Side-chain replacements in a nanobody designed against a Methanocella peroxiredoxin

Target, a thioredoxin-dependent peroxiredoxin from an unclassified Methanocella (possibly a single domain): MYRMGSRPQVGEKAPGFILRDCLGEDIGLSEYKGKRNVILAFYRGQSDKYSMEWLSQLRDDYIAFRGMDTEVLAVGPDNIENTLNIGGRYDIPFKLLCDPGLEVVRQYGVYDDIMDNAMTSAFLIDMEGIIRYMYVGKVPQDVPSNVELIKHLRDVISE

Starting nanobody (VHH): QVQLVESGGGLVQPGGRLRLSCAASGFEFKFYEMQWYRQSPGTERELVAAISVRGGITDYGDSVKGRFTISRDNAKTTVYLEMNSLKPEDTATYYCSAFDPTENYWGRGTQVTVSS

This is the structural model for those sequences.
């Protein structure tokens, strides 16, 4: 039994979660506190070409994100096996987390009930676990640019 | 004007130690990942070490892992390379680099020679 959470806002604490990654390891959001900023990206799965383009876009600047003490956690609806195939096919260097029940998607208030899937969305979470930036796409191809993500990361570094 | 000025190179015997420094000016140092590269004659320039903007992530080349330590002091706008257990194959010119997604900066290098 799951309830759709209210969408958290900029300045609020990011809801905690633990999900399995595509290697079967449990990944908790709290493990990044004090260590990494987190770009939390909700994507729609392997059959959505815009999601695959977006993961590739994030991949292309992953070295820059890492250099800013920032990890990328990408959450999708596929099972572990299919998520591992995404990682291999698109050479994804960051963590791909499996949310096949759409539990964390609902917890973040980014569930699309018409499509029964995530609204493509990104949350920038600082090292204190506070949401510093949020982007919720209106359509599957509506994603934040890496330039915009880096701009907000620079704001976090400045404070 | 951007400047990266390496210092601390020199001649040292095998098994010795050196500390390289790279003093940075003319840009907002805190936004840049800092890197050390080296190049010996007849080889390509290779990454030695890298350190993220807050120092939480460090990376090392396989040949120096466990012997070299990168660190940074953002208040002094300086990056360091502690070099222990030096070997003749560490002989090279060492370059400091500053990386940002839009621009890179390079120092002019400092010579390290490991020889009896």
């Amino acid at each position: 039994m799951y309830r759709m959470g209210s969408r958290p806002q900029v300045g609020e604490k990011a809801p905690g979660f633990i999900l399995r990654d595509c290697l079967g390891e449990d990944i908790g959001l709290s493990e990044y506190k004090g260590k990494r900023n987190v770009i939390l990206a909700f994507y729609r799965g392997q059959s959505d070409k815009y999601s695959m383009e977006w993961l590739s876009q994030l991949r292309d600047d992953y070295i820059a994100f890492r250099g800013m003490d920032t990890e990328v956690l990408a959450v999708g609806p596929d099972n572990i096996e299919n998520t591992l195939n995404i990682g291999g096919r698109y050479d994804i260097p960051f963590k791909l987390l499996c949310d096949p029940g759409l539990e964390v998607v609902r917890q973040y208030g980014v569930y699309d009930d018409i499509m029964d899937n995530a609204m493509t969305s990104a949350f920038l979470i600082d090292m204190e676990g506070i949401i510093r930036y949020m982007y919720v796409g209106k359509v599957p191809q509506d994603v934040p640019s890496n330039v915009e993500l880096i701009k907000h990361l620079r704001d976090v570094i400045s404070e | 004007q951007v400047q990266l000025v390496e210092s601390g190179g020199g001649l040292v015997q095998p098994g010795g130690r050196l500390r390289l420094s790279c003093a940075a000016s003319g840009f907002e140092f805190k936004f840049y990942e800092m890197q050390w590269y080296r190049q010996s004659p007849g080889t390509e320039r290779e990454l030695v070490a890298a350190i993220s903007v807050r120092g939480g992530i460090t990376d090392y080349g396989d040949s120096v892992k466990g012997r070299f330590t990168i660190s940074r002091d953002n208040a002094k706008t300086t990056v360091y390379l502690e070099m222990n257990s030096l070997k003749p194959e560490d002989t090279a010119t060492y370059y400091c680099s500053a990386f940002d997604p839009t621009e890179n900066y390079w120092g002019r290098g400092t010579q390290v020679t490991v020889s009896s």

The site comprised two helical stretches of the target, D61 to M68 and N146 to S158, and the loop residues K35, R36, D69 and M127. The nanobody's CDR2 lay along target R66 to D69, CDR1 met R154 and I157, and CDR3 reached A64, I150 and R154. Numbering is sequential along each chain and follows no antibody scheme. No experiments stand behind these structures or outcomes; all are predictions. Each trial modified the best design at that point, called the parent sequence.

Trial 1. P101A replaced a CDR3 proline that rested against target A64 and I150. The replacement was predicted to be neutral and was not kept. Alanine still touched I150 but lost A64, suggesting that the proline's ring and its contact with A64 contributed little.

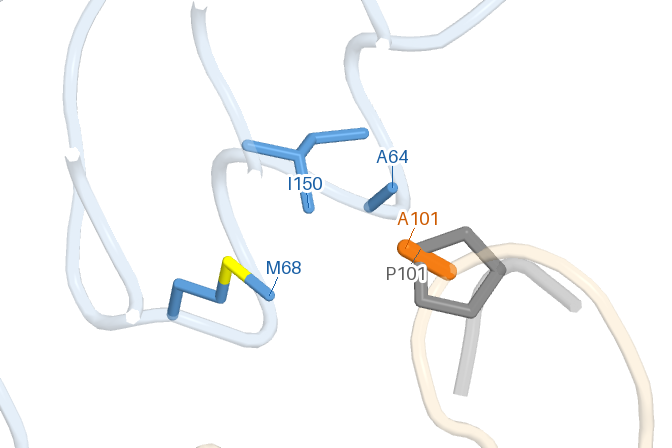
P101A with target A64, M68 and I150, showing the old side chain in gray, the new one in orange and target residues in blue. Here and below, any dashes link polar atoms that lie close in one sampled model; some don't hold up in repeat predictions, and the text doesn't count them.

Trial 2. F31D and G56N were made together. In CDR1, F31 had lain against target R154 and I157, while the backbone of CDR2 G56 had hydrogen-bonded to target D69. The pair was strongly disfavored by the calculation, which found no reliable binding pose. Exchanging an aromatic ring for a charge beside nonpolar I157 may have been costly, but the two replacements were not tested separately.

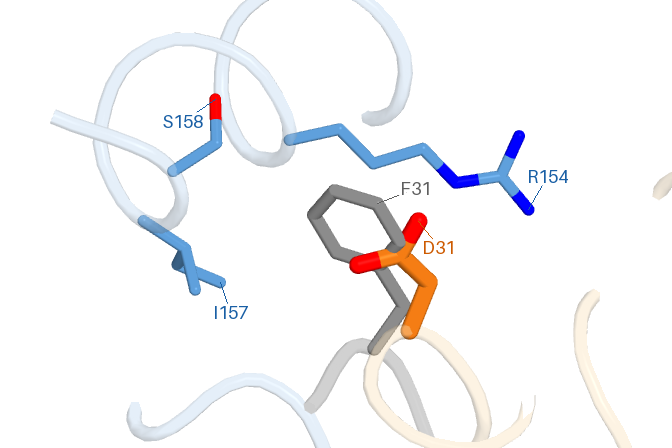
F31D with target R154, I157 and S158.

Trial 3. K30I changed a CDR1 lysine that only grazed target I157 and S158. Predicted binding was about the same, so the parent sequence stood. Isoleucine made only glancing contact with I157, and the position probably lay too near the rim for its charge or shape to matter much.

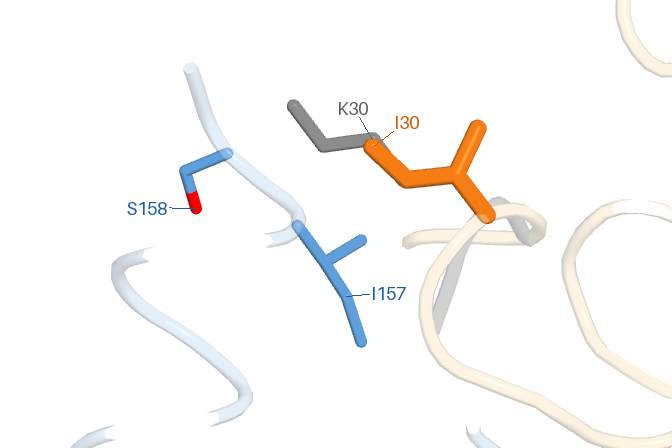
K30I beside target I157 and S158.

Trial 4. G56F added an aromatic side chain to the CDR2 glycine whose backbone bonded to target D69. The variant was a better predicted binder and became the parent sequence. F56 kept the hydrogen bond and also settled against target D69 and M127. The gain probably came from covering the methionine's nonpolar surface, which glycine had no side chain to reach.

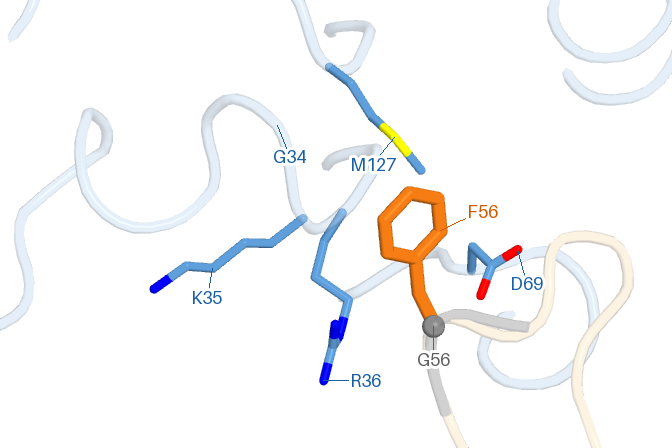
G56F with target K35, R36, D69 and M127.

Trial 5. D100W replaced the CDR3 aspartate that formed a salt bridge with target R154. It was predicted to be strongly deleterious. Tryptophan lay against target M68, I150 and R154, while binder F99 gained contact with target I63 and binder P101 lost I150. These shifts suggested that the bulky ring had displaced CDR3, at a cost that its added contacts did not repay. The salt bridge was also gone.

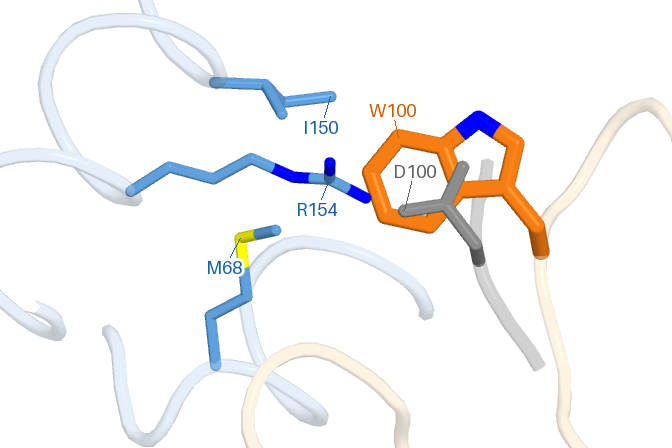
D100W with target M68, I150 and R154.

Trial 6. G55H altered a CDR2 glycine that had only marginal contact with target D69. The result was a far poorer predicted binder that could not be placed reliably on the target. The contacts did not explain this. Glycine allows backbone angles that other residues resist, and the CDR2 turn may have needed them.

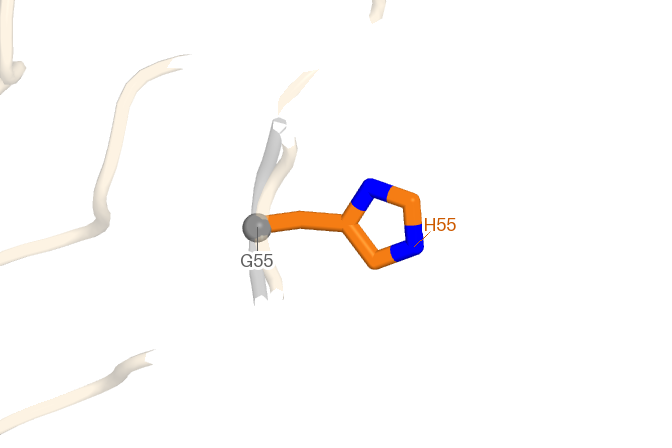
G55H, with no target residue near enough to be drawn.

Trial 7. F56H exchanged the phenylalanine lying against target D69 and M127 for a smaller, more polar ring. The calculation disfavored it, and F56 stayed. Histidine touched the same residues and kept the backbone hydrogen bond to D69. The difference therefore seemed to lie in the chemistry of the contact, with a nonpolar side chain better suited to methionine.

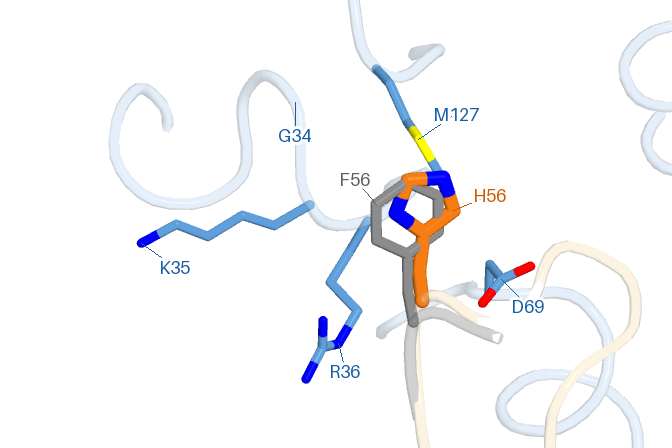
F56H near target K35, R36, D69 and M127.

Trial 8. R54K replaced a CDR2 arginine whose steady contact in the parent sequence was a backbone hydrogen bond to target D69. The replacement was predicted to be beneficial and was carried forward. Lysine preserved that bond and added contact with target I157. Since the charge was unchanged, the slimmer side chain may simply have fitted better beside the isoleucine.

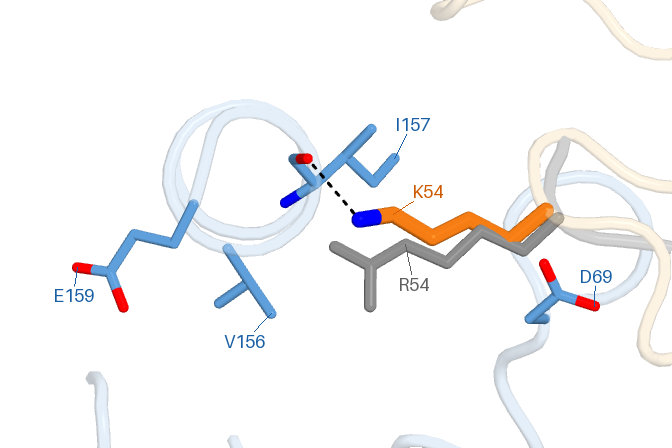
R54K with target D69, V156, I157 and E159.

Trial 9. D100S put a small polar residue in place of the aspartate paired with target R154. The calculation was indifferent, and D100 was retained. Serine made no lasting contact with the target, while binder F56 gained a backbone hydrogen bond to target R36. The salt bridge thus appeared dispensable, which pointed to bulk as the likelier problem with D100W.

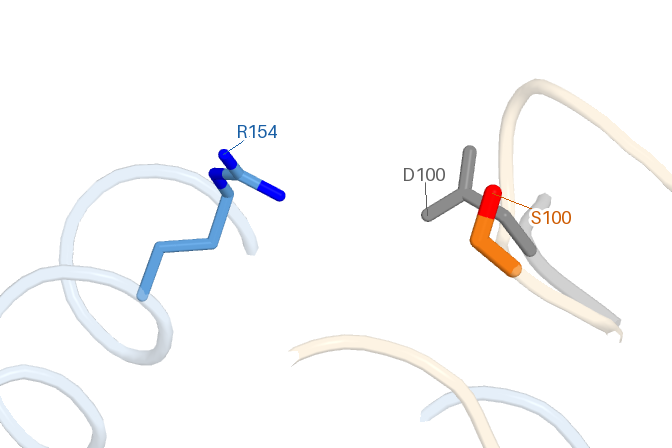
D100S beside target R154.

Trial 10. V53L lengthened a CDR2 valine that sat against target M68 and I157 and shared a backbone-to-backbone hydrogen bond with target G67. It was strongly disfavored by the calculation, and no dependable pose emerged. Leucine is also nonpolar, so shape was the likely cause: a longer side chain could have held the two backbones apart.

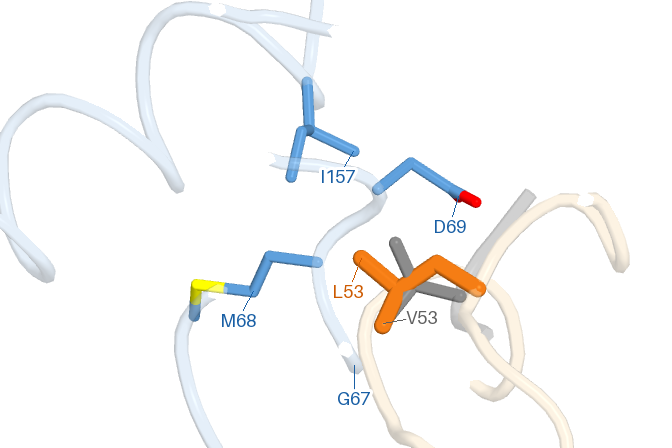
V53L with target G67, M68, D69 and I157.

Trial 11. F31I and E33S changed two CDR1 residues, the first in contact with target R154 and I157 and the second with target G67. The variant was a poorer predicted binder. I31 stayed on R154 and added a backbone hydrogen bond to it but lost I157, while S33 still touched G67. Binder S52, V53 and K54 gained contacts with target D69, but K54 left target I157 and P101 left target A64. Reduced cover of I157 was a plausible cause, though neither replacement could be singled out.

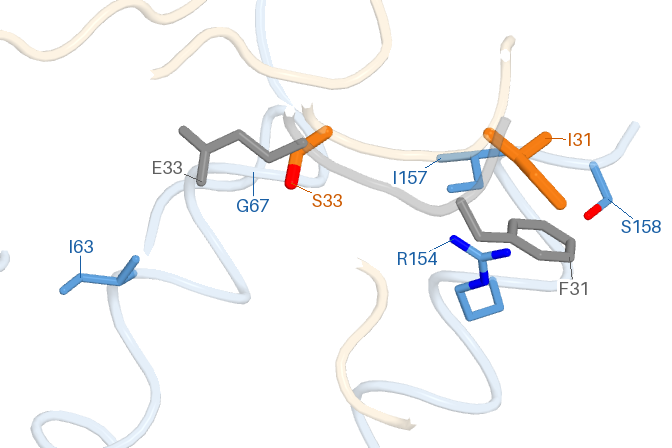
F31I and E33S with target I63, G67, R154, I157 and S158.

Trial 12. S52H replaced a CDR2 serine that lay against target G67 and hydrogen-bonded to target D69. It was predicted to be highly deleterious, and the nanobody had no well-defined placement. Serine had fitted close to the target backbone, where there was probably no room for an imidazole ring.

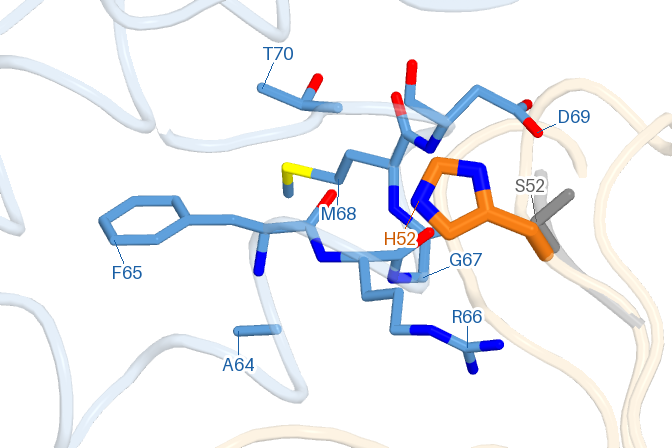
S52H laid onto the earlier design's pose, with target A64 through T70.

Trial 13. V53N introduced an amide at the valine that contacted target M68 and I157 and bonded to the backbone of target G67. This gave a far poorer predicted binder with no trustworthy pose. Asparagine is close to valine in size, but its polar group was probably ill suited to those nonpolar neighbors. Together with V53L, this suggested that the position was sensitive to both shape and polarity.

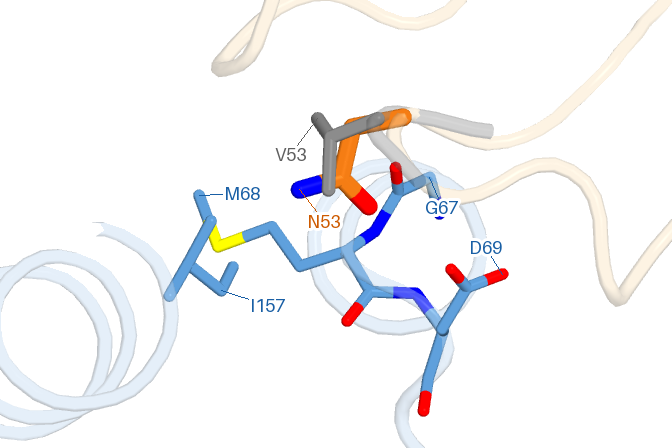
V53N among target G67, M68, D69 and I157.

Trial 14. F56L and T102D were combined. In the parent sequence, F56 touched target K35, D69 and M127 and bonded through its backbone to D69, whereas CDR3 T102 had no persistent target contact. The pair was favored by the calculation, and both replacements were kept. L56 still lay on D69 and M127, without the K35 contact or the hydrogen bond, and D102 made no steady contact. Binder K54 lost target I157, D100 lost its salt bridge to target R154, and P101 loosened from target A64. The contacts did not account for the gain, and neither replacement could be credited alone.

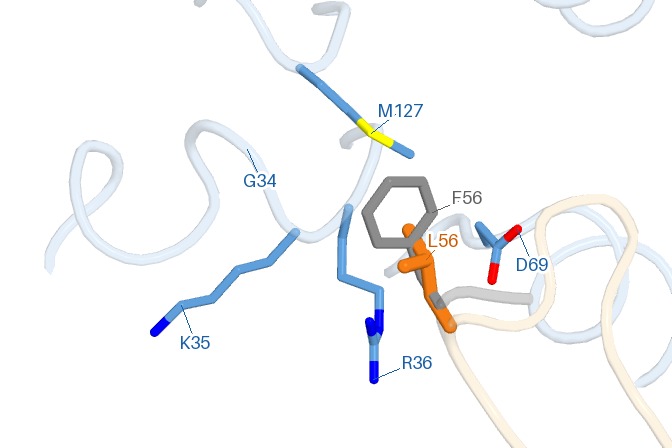
F56L with target K35, R36, D69 and M127.

Trial 15. S52E and P101L replaced the serine engaging target G67 and D69 and the proline that by then only brushed target D61, A64 and I150. The combination was predicted to be severely deleterious and yielded no reliable pose. Glutamate would have added bulk and a negative charge beside D69. Given S52H, it was the likelier cause, although a contribution from L101 could not be excluded.

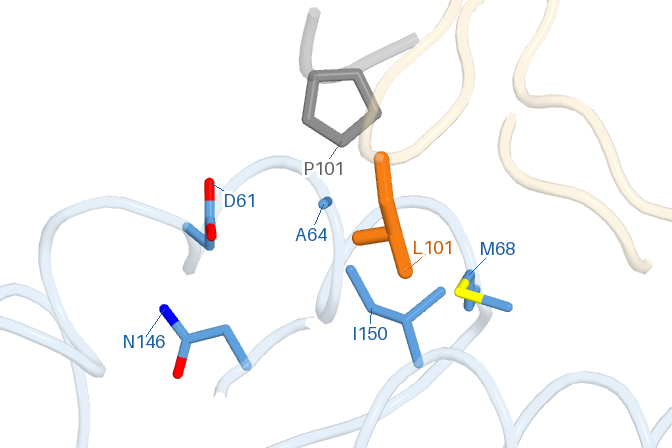
P101L laid onto the earlier design's pose, with target D61, A64, M68, N146 and I150.

Trial 16. K30I and P101R changed two lightly engaged residues, the lysine near target I157 and S158 and the proline near target D61, A64 and I150. The variant was a better predicted binder and became the parent sequence. R101 lay along D61, A64 and I150 and formed a salt bridge with D61. Binder I30 and F31 both met target S158, K54 hydrogen-bonded to the backbone of target I157, and L56 gained a backbone hydrogen bond to target D69. Because K30I alone had been neutral, the arginine's reach and charge were the likelier source of the gain, though that earlier trial used a different parent sequence.

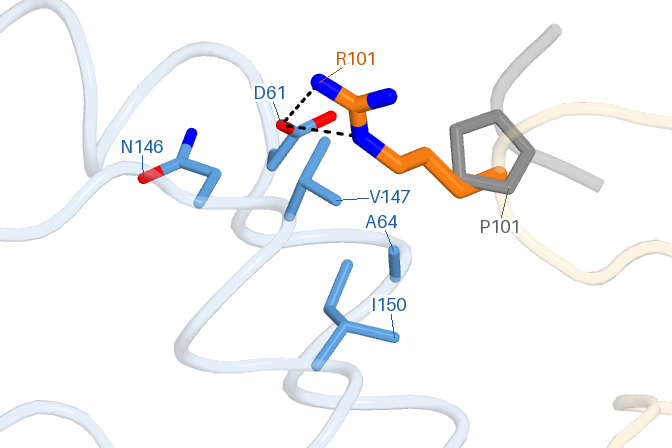
P101R with target D61, A64, N146, V147 and I150.

Trial 17. S52Y substituted tyrosine for the serine that touched target G67 and bonded to target D69. The calculation strongly disfavored it and gave no credible pose. Tyrosine retains a hydroxyl but carries it at the far end of a large ring. As with histidine and glutamate at this position, lack of space was the simplest explanation.

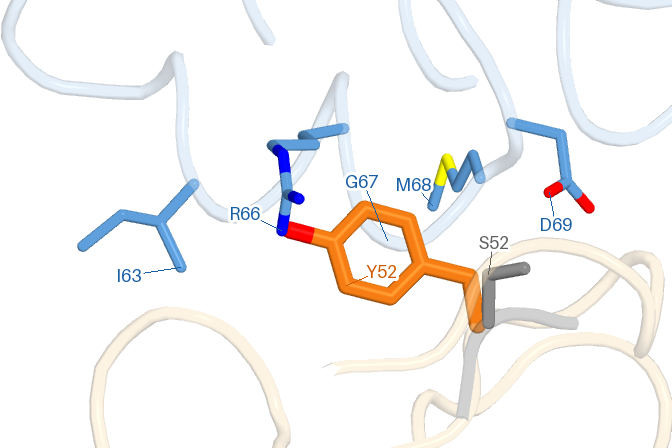
S52Y laid onto the earlier design's pose, with target I63, R66, G67, M68 and D69.

The best design came from trial 16 and was a far better predicted binder than the starting nanobody, with a confidently modelled interface. Relative to the start, it carried K30I, R54K, G56L, P101R and T102D.

Final sequence: QVQLVESGGGLVQPGGRLRLSCAASGFEFIFYEMQWYRQSPGTERELVAAISVKGLITDYGDSVKGRFTISRDNAKTTVYLEMNSLKPEDTATYYCSAFDRDENYWGRGTQVTVSS

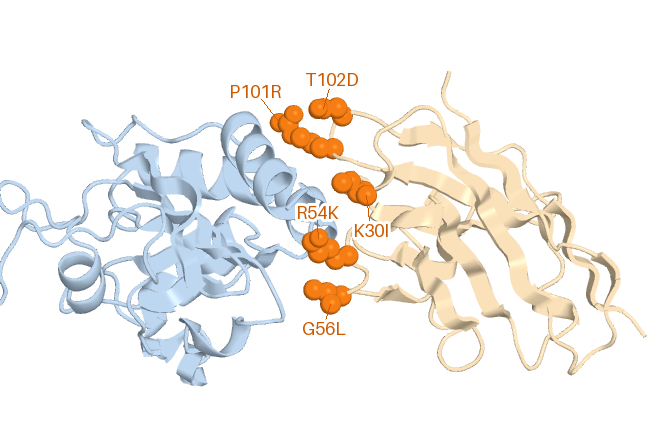
The whole final complex, with the target in pale blue, the binder in pale orange and side chains that differ from the start as orange spheres.

The predictions favored a binder whose CDR2 fitted closely against target G67 to D69. That meant a small hydrogen-bonding serine at binder position 52, a compact nonpolar valine at 53 and glycine at 55. Around this core, they preferred lysine to arginine at 54 and a nonpolar side chain at 56, phenylalanine or leucine, over target M127. Binder F31 covered target R154 and I157, and both paired replacements that removed it were disfavored. Binder I57 on target R36 and R66, D59 paired with R66, and F99 on A64 were also part of the interface but were never varied.

In CDR3, the predictions favored an arginine at 101 that reached target D61, at least alongside binder I30. Position 100 accepted aspartate or serine, and the separate value of D102 remained unknown. The calculations argued against larger residues at 52 or 55, a longer or polar one at 53, a polar ring at 56 and a bulky aromatic at 100.